Side-chain changes in a minibinder against a calmodulin-like protein

The target was calmodulin-like isoform X1 from Lineus longissimus.

Target sequence: MDILRNGADQYTDEQIKEFKEAFDLFDADGNGNIDVDELGAIMKSLGKALSRKDLENMIDEVDEDKNGTIEFDEFLNLMAKNQQPEMSMKEAFDMFDKDGDGSISGVELQNAMQIMGMPMTKEEVELMVKEADMDGDGEINYEEFVTMMNSLSPDCE

Starting binder sequence: PPPPSREERRERRKAELLRAQMVTQARIHRNRRRIDELRARAARGEKGGVGAKIFATATRVLYNQMKLARLKEMVAAV

Modelled complex:
């Protein structure tokens, strides 16, 4: 009976706990399910007011027992189906290296974080650079970036 | 069974993109909470590569924020 993969089989217990926390964010009344109204409120808070038909279509494809809701195991399967293979390291690096000079400076890192809504202190940026920068030149080349990203497990997702 | 109509394909595509938005936002939320925890650990002076962990986790948030923006554009184009 193991020819079909369950989403929970792909994750550690700690990852499942963290996905449960995310699910509970969507499950506002705590009944173990996400219904059309809860999904609508969540999507509206994310800046996207959706029609009821759109919301019903989102649930219908996932809702295998046809009860009109998304249960946690269905949510886990959705997360597993949408698990990205690998992040494109080139795309991720290019988010920081806007000038294309092949390295990320602390200033570029700080600016990128601020523009994307995660402002960092100079002390935080210095710590981030110090721990990624193997040769201590104050910049992070592509090889150092990839080495850092690969050394930190997917449980950071 | 007959192939799905053009309208059915359009609706199915939109629903796929909206589910991807939901998943991407859940990942952003989880990783932002991790960044908050890691920043608190760094402020306490904890060792163990906390800065590199912040960097990697923040990179994943930024990547998913760009993906979310693209998904929203794709939904609007449907």
């Amino acid at each position: 009976m193991d020819i079909l993969r369950n989403g929970a089989d792909q994750y550690t217990d700690e990852q499942i706990k963290e996905f449960k926390e995310a699910f509970d964010l969507f499950d506002a009344d705590g009944n173990g399910n996400i219904d059309v109204d809860e999904l609508g409120a969540i999507m509206k808070s994310l800046g996207k007011a959706l029609s009821r038909k759109d919301l019903e279509n989102m649930i219908d494809e996932v809702d295998e027992d046809k009860n009109g809701t998304i249960e946690f195991d269905e949510f886990l399967n959705l997360m597993a189906k949408n698990q990205q293979p690998e992040m494109s390291m080139k795309e991720a690096f290019d988010m920081f290296d806007k000038d294309g000079d092949g390295s990320i400076s602390g200033v570029e890192l700080q600016n990128a974080m601020q523009i994307m809504g995660m402002p960092m202190t100079k002390e935080e940026v210095e710590l981030m650079v110090k721990e990624a920068d193997m040769d201590g030149d104050g910049e992070i080349n592509y090889e150092e970036f990839v080495t850092m990203m690969n050394s930190l497990s997917p449980d950071c997702e | 069974p007959p192939p799905p109509s053009r309208e059915e394909r359009r609706e199915r595509r939109k629903a796929e993109l909206l589910r991807a938005q939901m998943v991407t936002q859940a990942r952003i939320h989880r990783n932002r909470r991790r960044i908050d925890e890691l920043r608190a650990r760094a402020a306490r002076g904890e060792k163990g590569g906390v800065g590199a962990k912040i960097f990697a986790t923040a990179t994943r948030v930024l990547y998913n924020q760009m993906k979310l923006a693209r998904l929203k554009e794709m939904v609007a184009a449907v």

All structures and binding changes described here were predicted by a computational model, not measured.

The first variant was Q21M+K67Y. Q21, in the binder's first helix, lay against target M43, and K67, in its second helix, against target Q84. Predicted affinity improved, and this variant became the parent, the design on which further changes were made. Methionine added contacts with target L46 and K48, and tyrosine with target P85. Either may have helped by covering more nonpolar surface.

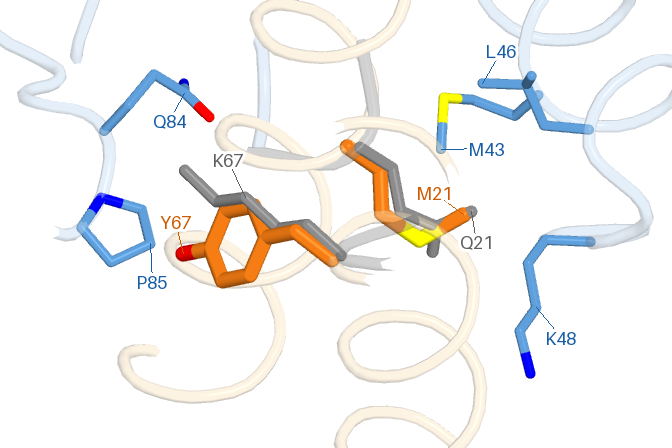
Q21M+K67Y beside target M43, L46, K48, Q84 and P85, with old side chains gray, new ones orange and target residues blue. Dashes in these pictures mark polar contacts in a single prediction; only those that persist from model to model count as bonds in the text.

In Q25K+R30N+K53R+T59N, the replaced residues had touched target L46, E18 and F19, L152, and a cluster of F96, F145 and M149, respectively. Predicted affinity was far lower than the parent's. N59 kept only target F96, N30 lost the salt bridge to target E18, and K25 put a charge against target F26, I42 and L46. Polar groups in these greasy sites probably cost more than the conservative K53R.

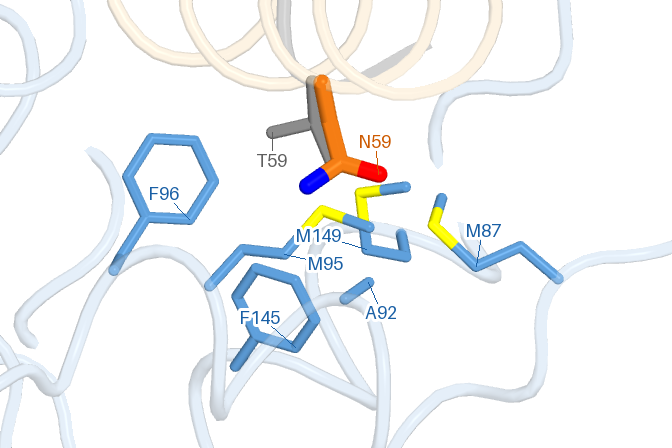
T59N with target F96, F145 and M149.

R30T+E37R+G49N+F55W altered both helices and the loop between them. R30 had paired with target E18, E37 had sat near that same acid, G49 had grazed target E131, and F55 had filled a hydrophobic pocket. The binder was predicted to outbind the parent and replaced it. T30 gave up its salt bridge, but R37 turned a likely repulsion into a new one with target E18, and W55 additionally reached target I104. Charge matching and pocket filling were both possible explanations.

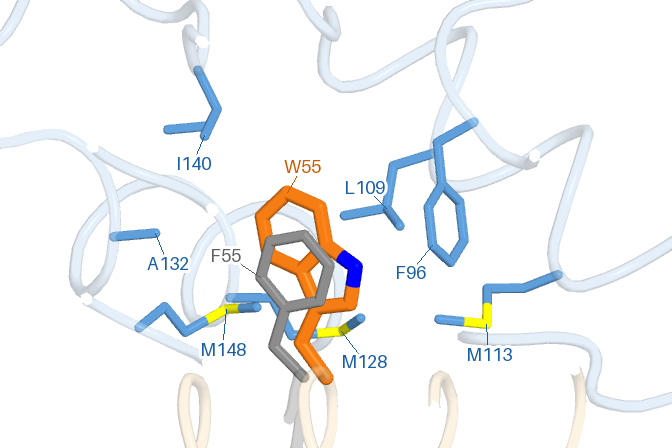
F55W among target F96, L109, M128, I140 and M148.

R19A+A20S+R27E+M66I came next. R19 had hydrogen-bonded to the backbone of target N57 and M58 and paired with E61, while R27 had bonded to the backbone of target M79. A20 had skimmed target N82, and M66 had rested on target M95. The variant was predicted to bind worse. I66 kept its contact and S20 gained a hydrogen bond to target N82, but this apparently did not repay the loss of both arginines' polar interactions.

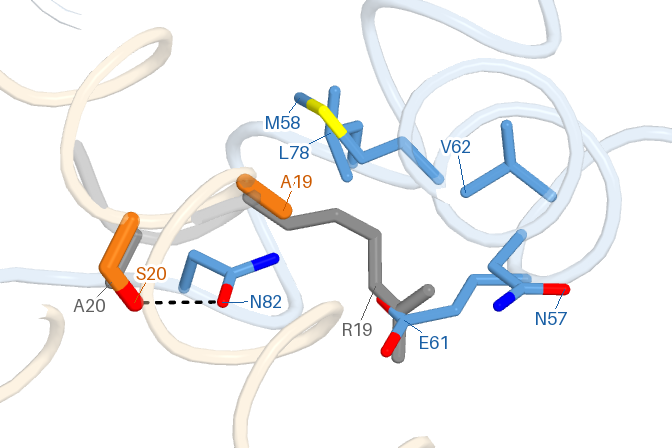
R19A+A20S near target N57, M58, E61 and N82.

E11V+L18Y replaced a salt bridge partner of target K53 and a leucine lying on target M43, L50 and M58. With both changes in place, the model expected about the same binding, so the parent stayed. Tyrosine added target D54, but the salt bridges made by binder residues 11 and 14 disappeared. The effects may have been small or may have cancelled.

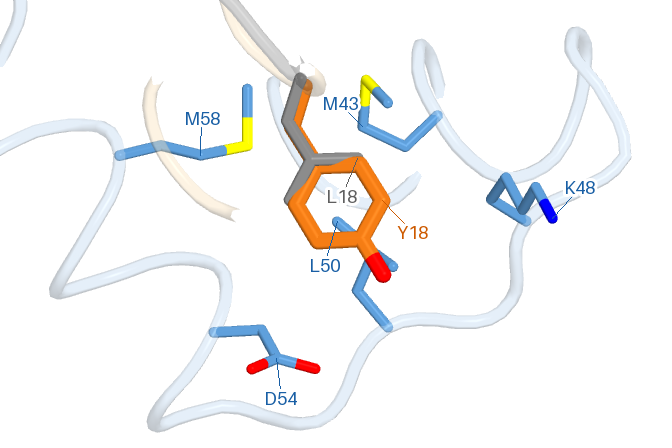
L18Y with target M43, L50, D54 and M58.

M22L+H29I changed two first-helix residues, M22 against target F26, L39 and F75, and H29 against target A22 and L25. Affinity was predicted to improve, and both changes were carried forward. Leucine traded target F75 for I42, and isoleucine touched target A22 and F26. Branched nonpolar side chains may have fitted this hydrophobic surface better.

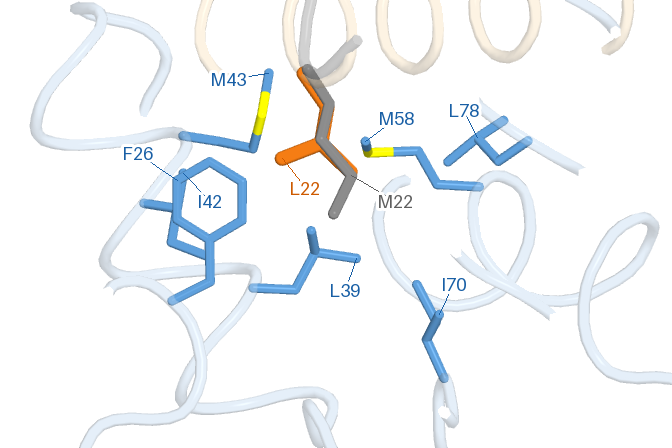
M22L with target F26, L39 and I42.

In K14R+R19F+Q25V+A58V, K14 had paired with target D54 and R19 with target E61. Q25 had touched target F26 and L46, and A58 target M113 and M118. Compared with the parent's, the computed affinity was much lower. F19 reached target V62 and I70, and both valines made hydrophobic contacts, but the salt bridges at binder positions 14 and 19 were gone, as were R19's hydrogen bonds. Nonpolar packing seemed a poor substitute, although crowding by V58 was also possible.

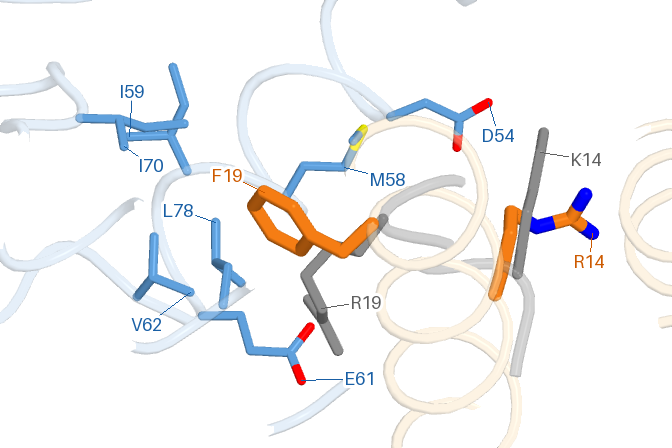
R19F+K14R near target D54, M58, E61, V62 and I70.

R34Y+W55S replaced an arginine paired with target E18 and the tryptophan enclosed by target F96, I104, L109, M128, A132, I140, F145 and M148. The binder was predicted to underperform the parent by a wide margin. Serine retained only target M128, binder V50 and G51 lost their backbone bonds to target E131, and Y34 scarcely reached target E18. The emptied pocket was probably the main cost.

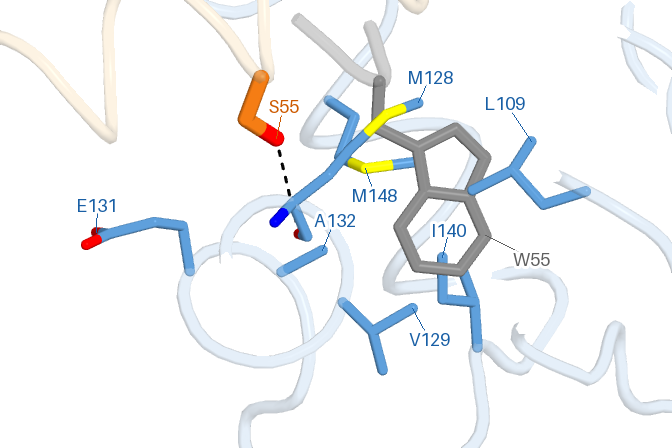
W55S with target L109, M128, A132, I140 and M148.

R34G+R37I acted on two arginines that formed salt bridges with target E18, R37 also reaching E21. In the model, this variant bound worse. Neither new residue held a steady contact, suggesting that this acidic patch favored positive charge. Glycine may also have loosened the helix.

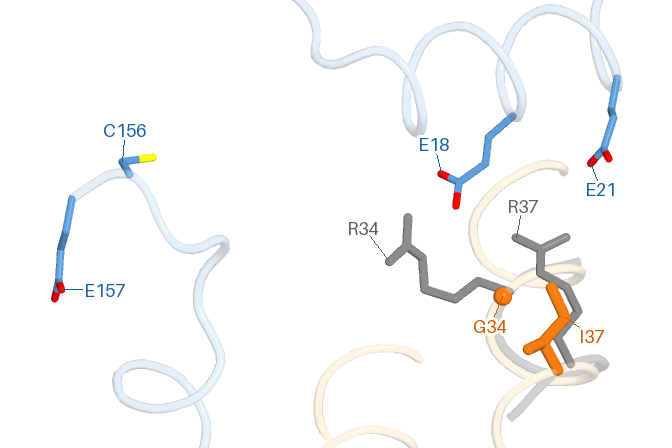
R34G+R37I near target E18 and E21.

A20Q+I54Y changed an alanine at the edge of target N82 and an isoleucine on target M120 and M128. With these substitutions, the binder was expected to bind much like the parent, which was kept. Glutamine bonded to the backbone of target N82 and Q83, and tyrosine kept both methionine contacts. Added hydrogen bonds may bring little when they merely replace bonds to water.

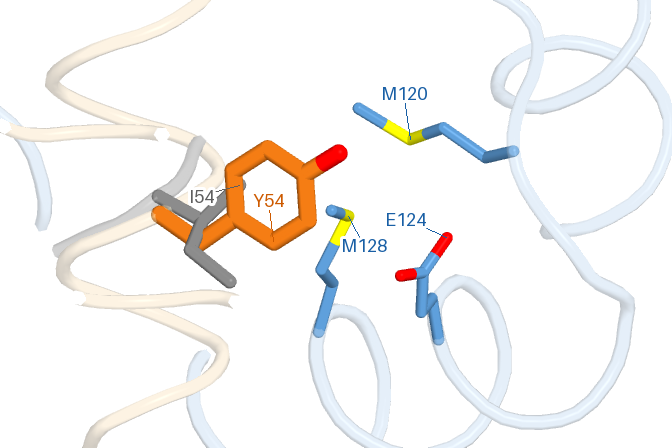
I54Y with target M120, E124 and M128.

T30I was tested alone, at a residue resting on target E18. Predicted affinity was essentially unchanged, and threonine was retained. Isoleucine also touched target F19 and A22, but binder A58 and L62 lost contact with target M118, possibly offsetting any gain.

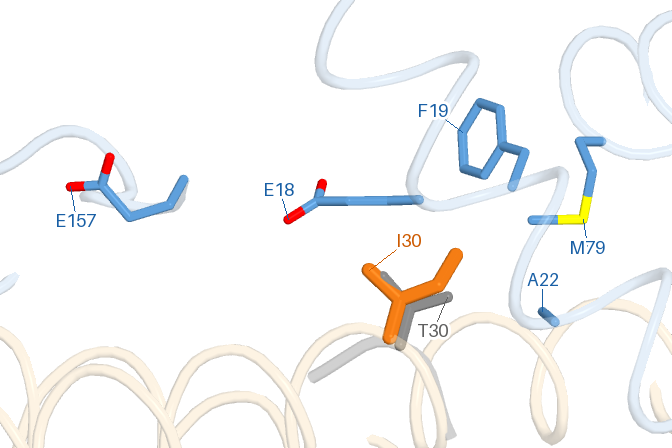
T30I with target E18, F19 and A22.

A42V+N49Y enlarged two residues that had only brushed target L127 and E131, respectively. The variant's computed affinity appeared the same as the parent's, and it was not adopted. Each new side chain settled against its neighbor, but such peripheral contacts probably buried little surface.

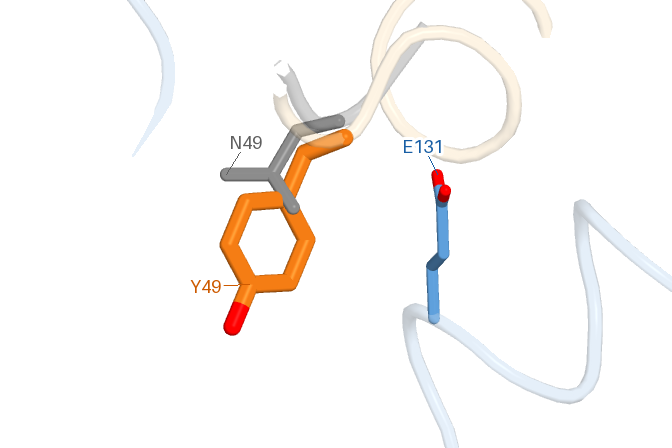
N49Y beside target E131.

E11D shortened the side chain paired with target K53. This binder matched the parent in the prediction and was set aside. Aspartate kept the salt bridge, so side-chain length seemed unimportant here.

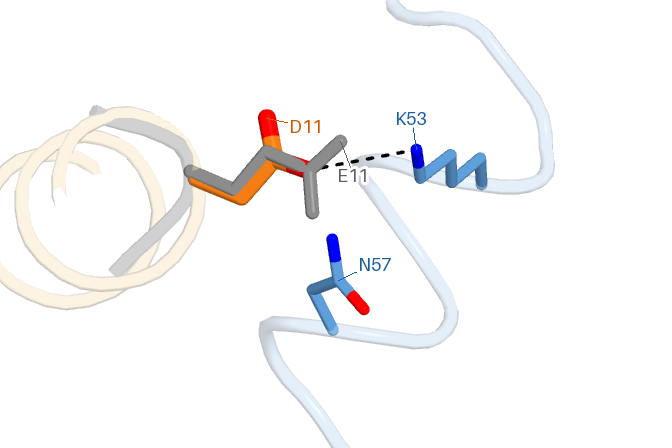
E11D with target K53 and N57.

In R34V+Q65E, R34 had paired with target E18, and Q65 had lightly touched target M116. The variant was predicted to bind worse. Valine hardly reached target E18, and glutamate had no stable partner. The lost salt bridge was a likely cause, though adding negative charge near an acidic target may have contributed.

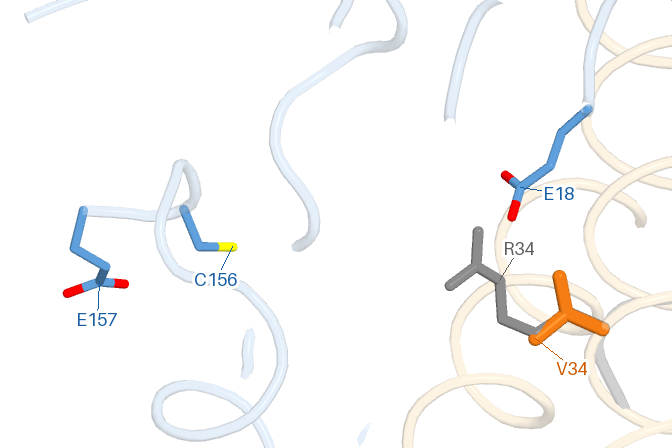
R34V near target E18.

L22M+R39M+N49G+W55F combined three reversions with a change at R39, which had paired with target E124 and bonded to the backbone of target P119. L22 had touched target F26, L39 and I42, N49 had grazed target E131, and W55 had occupied the pocket. With these changes in place, predicted binding was far weaker. M39 lay on target M120 and E124 but made neither polar interaction, M22 swapped target I42 for F75, and F55 lost target I104. This variant alone could not separate their effects.

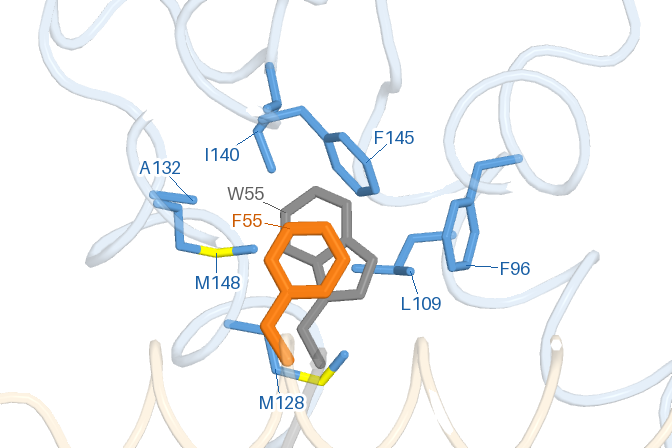
W55F, one of four changes, with target F96, L109, M128 and F145.

N49G+W55F applied just the changes at the loop residue near target E131 and at the pocket tryptophan. Modelled affinity was about unchanged, and the parent stayed. Phenylalanine kept every pocket contact except target I104, so either aromatic residue seemed adequate. This pointed to L22M, R39M or both for the preceding loss, and suggested that the earlier gain from R30T+E37R+G49N+F55W owed more to its first two changes.

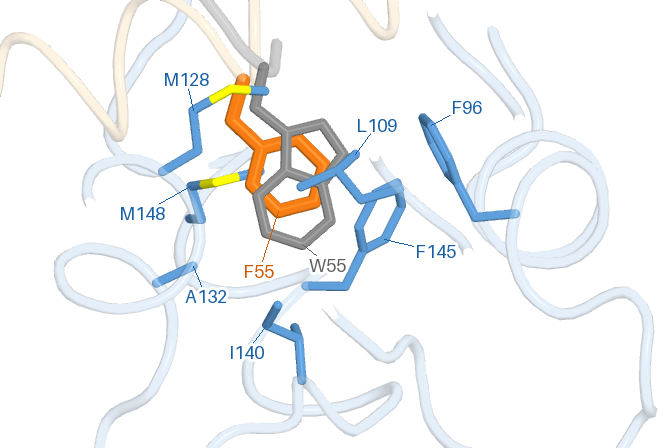
W55F with target F96, L109, M128, I140 and M148.

In A15P+R19L+R27K+A52M, A15 had touched target N57, R19 had made its polar contacts with target N57, M58 and E61, R27 had lain on target M79 and Q84, and A52 had met target E131 and M148. Predicted affinity was lower than the parent's. K27 gained a hydrogen bond to target Q84 and M52 reached target A132, but L19 offered only packing. Losing R19 again coincided with a decline, although proline could also have disturbed the helix.

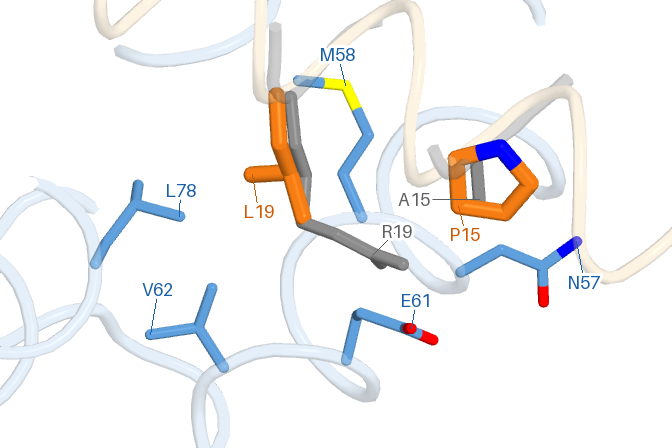
R19L+A15P near target N57, M58, E61 and L78.

V23A trimmed a valine that lay against target L78, M79 and N82. The binder was predicted to outbind the parent and took its place. Alanine touched only target M79, so its own contacts did not explain the gain. The smaller, helix-favoring residue may have let the binder settle differently, since binder A56, Y63 and Y67 gained contacts with target L152, E86 and Q84, respectively.

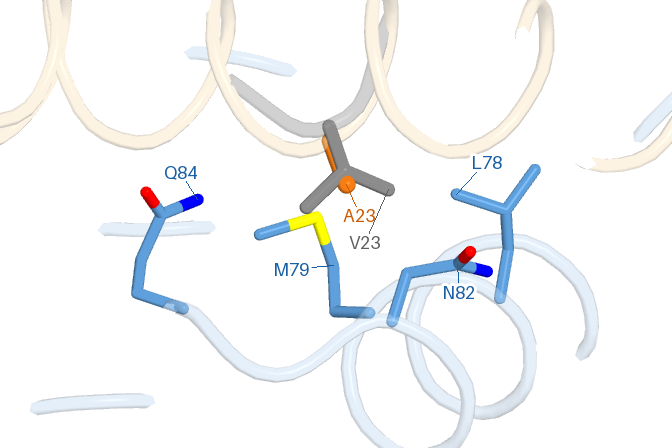
V23A with target L78, M79, N82 and Q84.

This was the best design overall, predicted to bind far better than the starting binder. It carried Q21M+M22L+V23A+H29I+R30T+E37R+G49N+F55W+K67Y.

Final binder sequence: PPPPSREERRERRKAELLRAMLATQARIITNRRRIDRLRARAARGEKGNVGAKIWATATRVLYNQMYLARLKEMVAAV

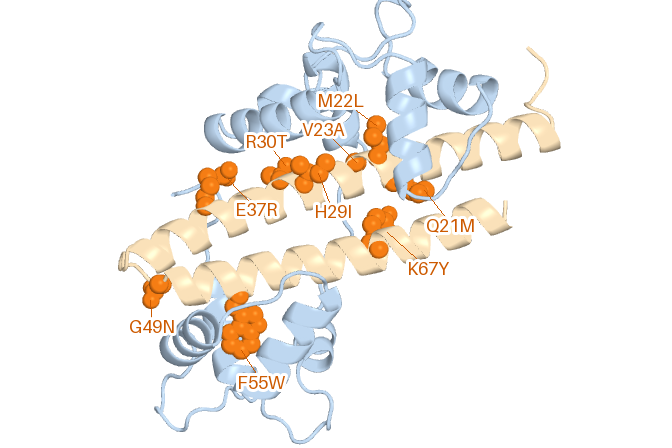
The final complex, with the target pale blue, the binder pale orange and side chains that differ from the start as orange spheres.

Overall, the predictions favored two hydrophobic binder surfaces bordered by charged residues. On the first helix, they favored nonpolar side chains at 21, 22 and 29, facing target F26, L39, I42, M43 and L46, and a small residue at 23. On the second, they favored tryptophan or phenylalanine at 55, in the pocket around target F96, L109 and M128, with threonine retained at 59 and tyrosine at 67. They also favored arginines at 19, 34, 37 and 39, facing target E61, E18, E21 and E124, although none was changed alone.

The combinations that the model disfavored removed those arginines, emptied the pocket, put lysine at 25 and asparagine at 59, or introduced proline or glycine into the first helix. Changes at binder positions 11, 18, 20, 30, 42, 49 and 54 could be tolerated, but extra contacts there brought no predicted gain.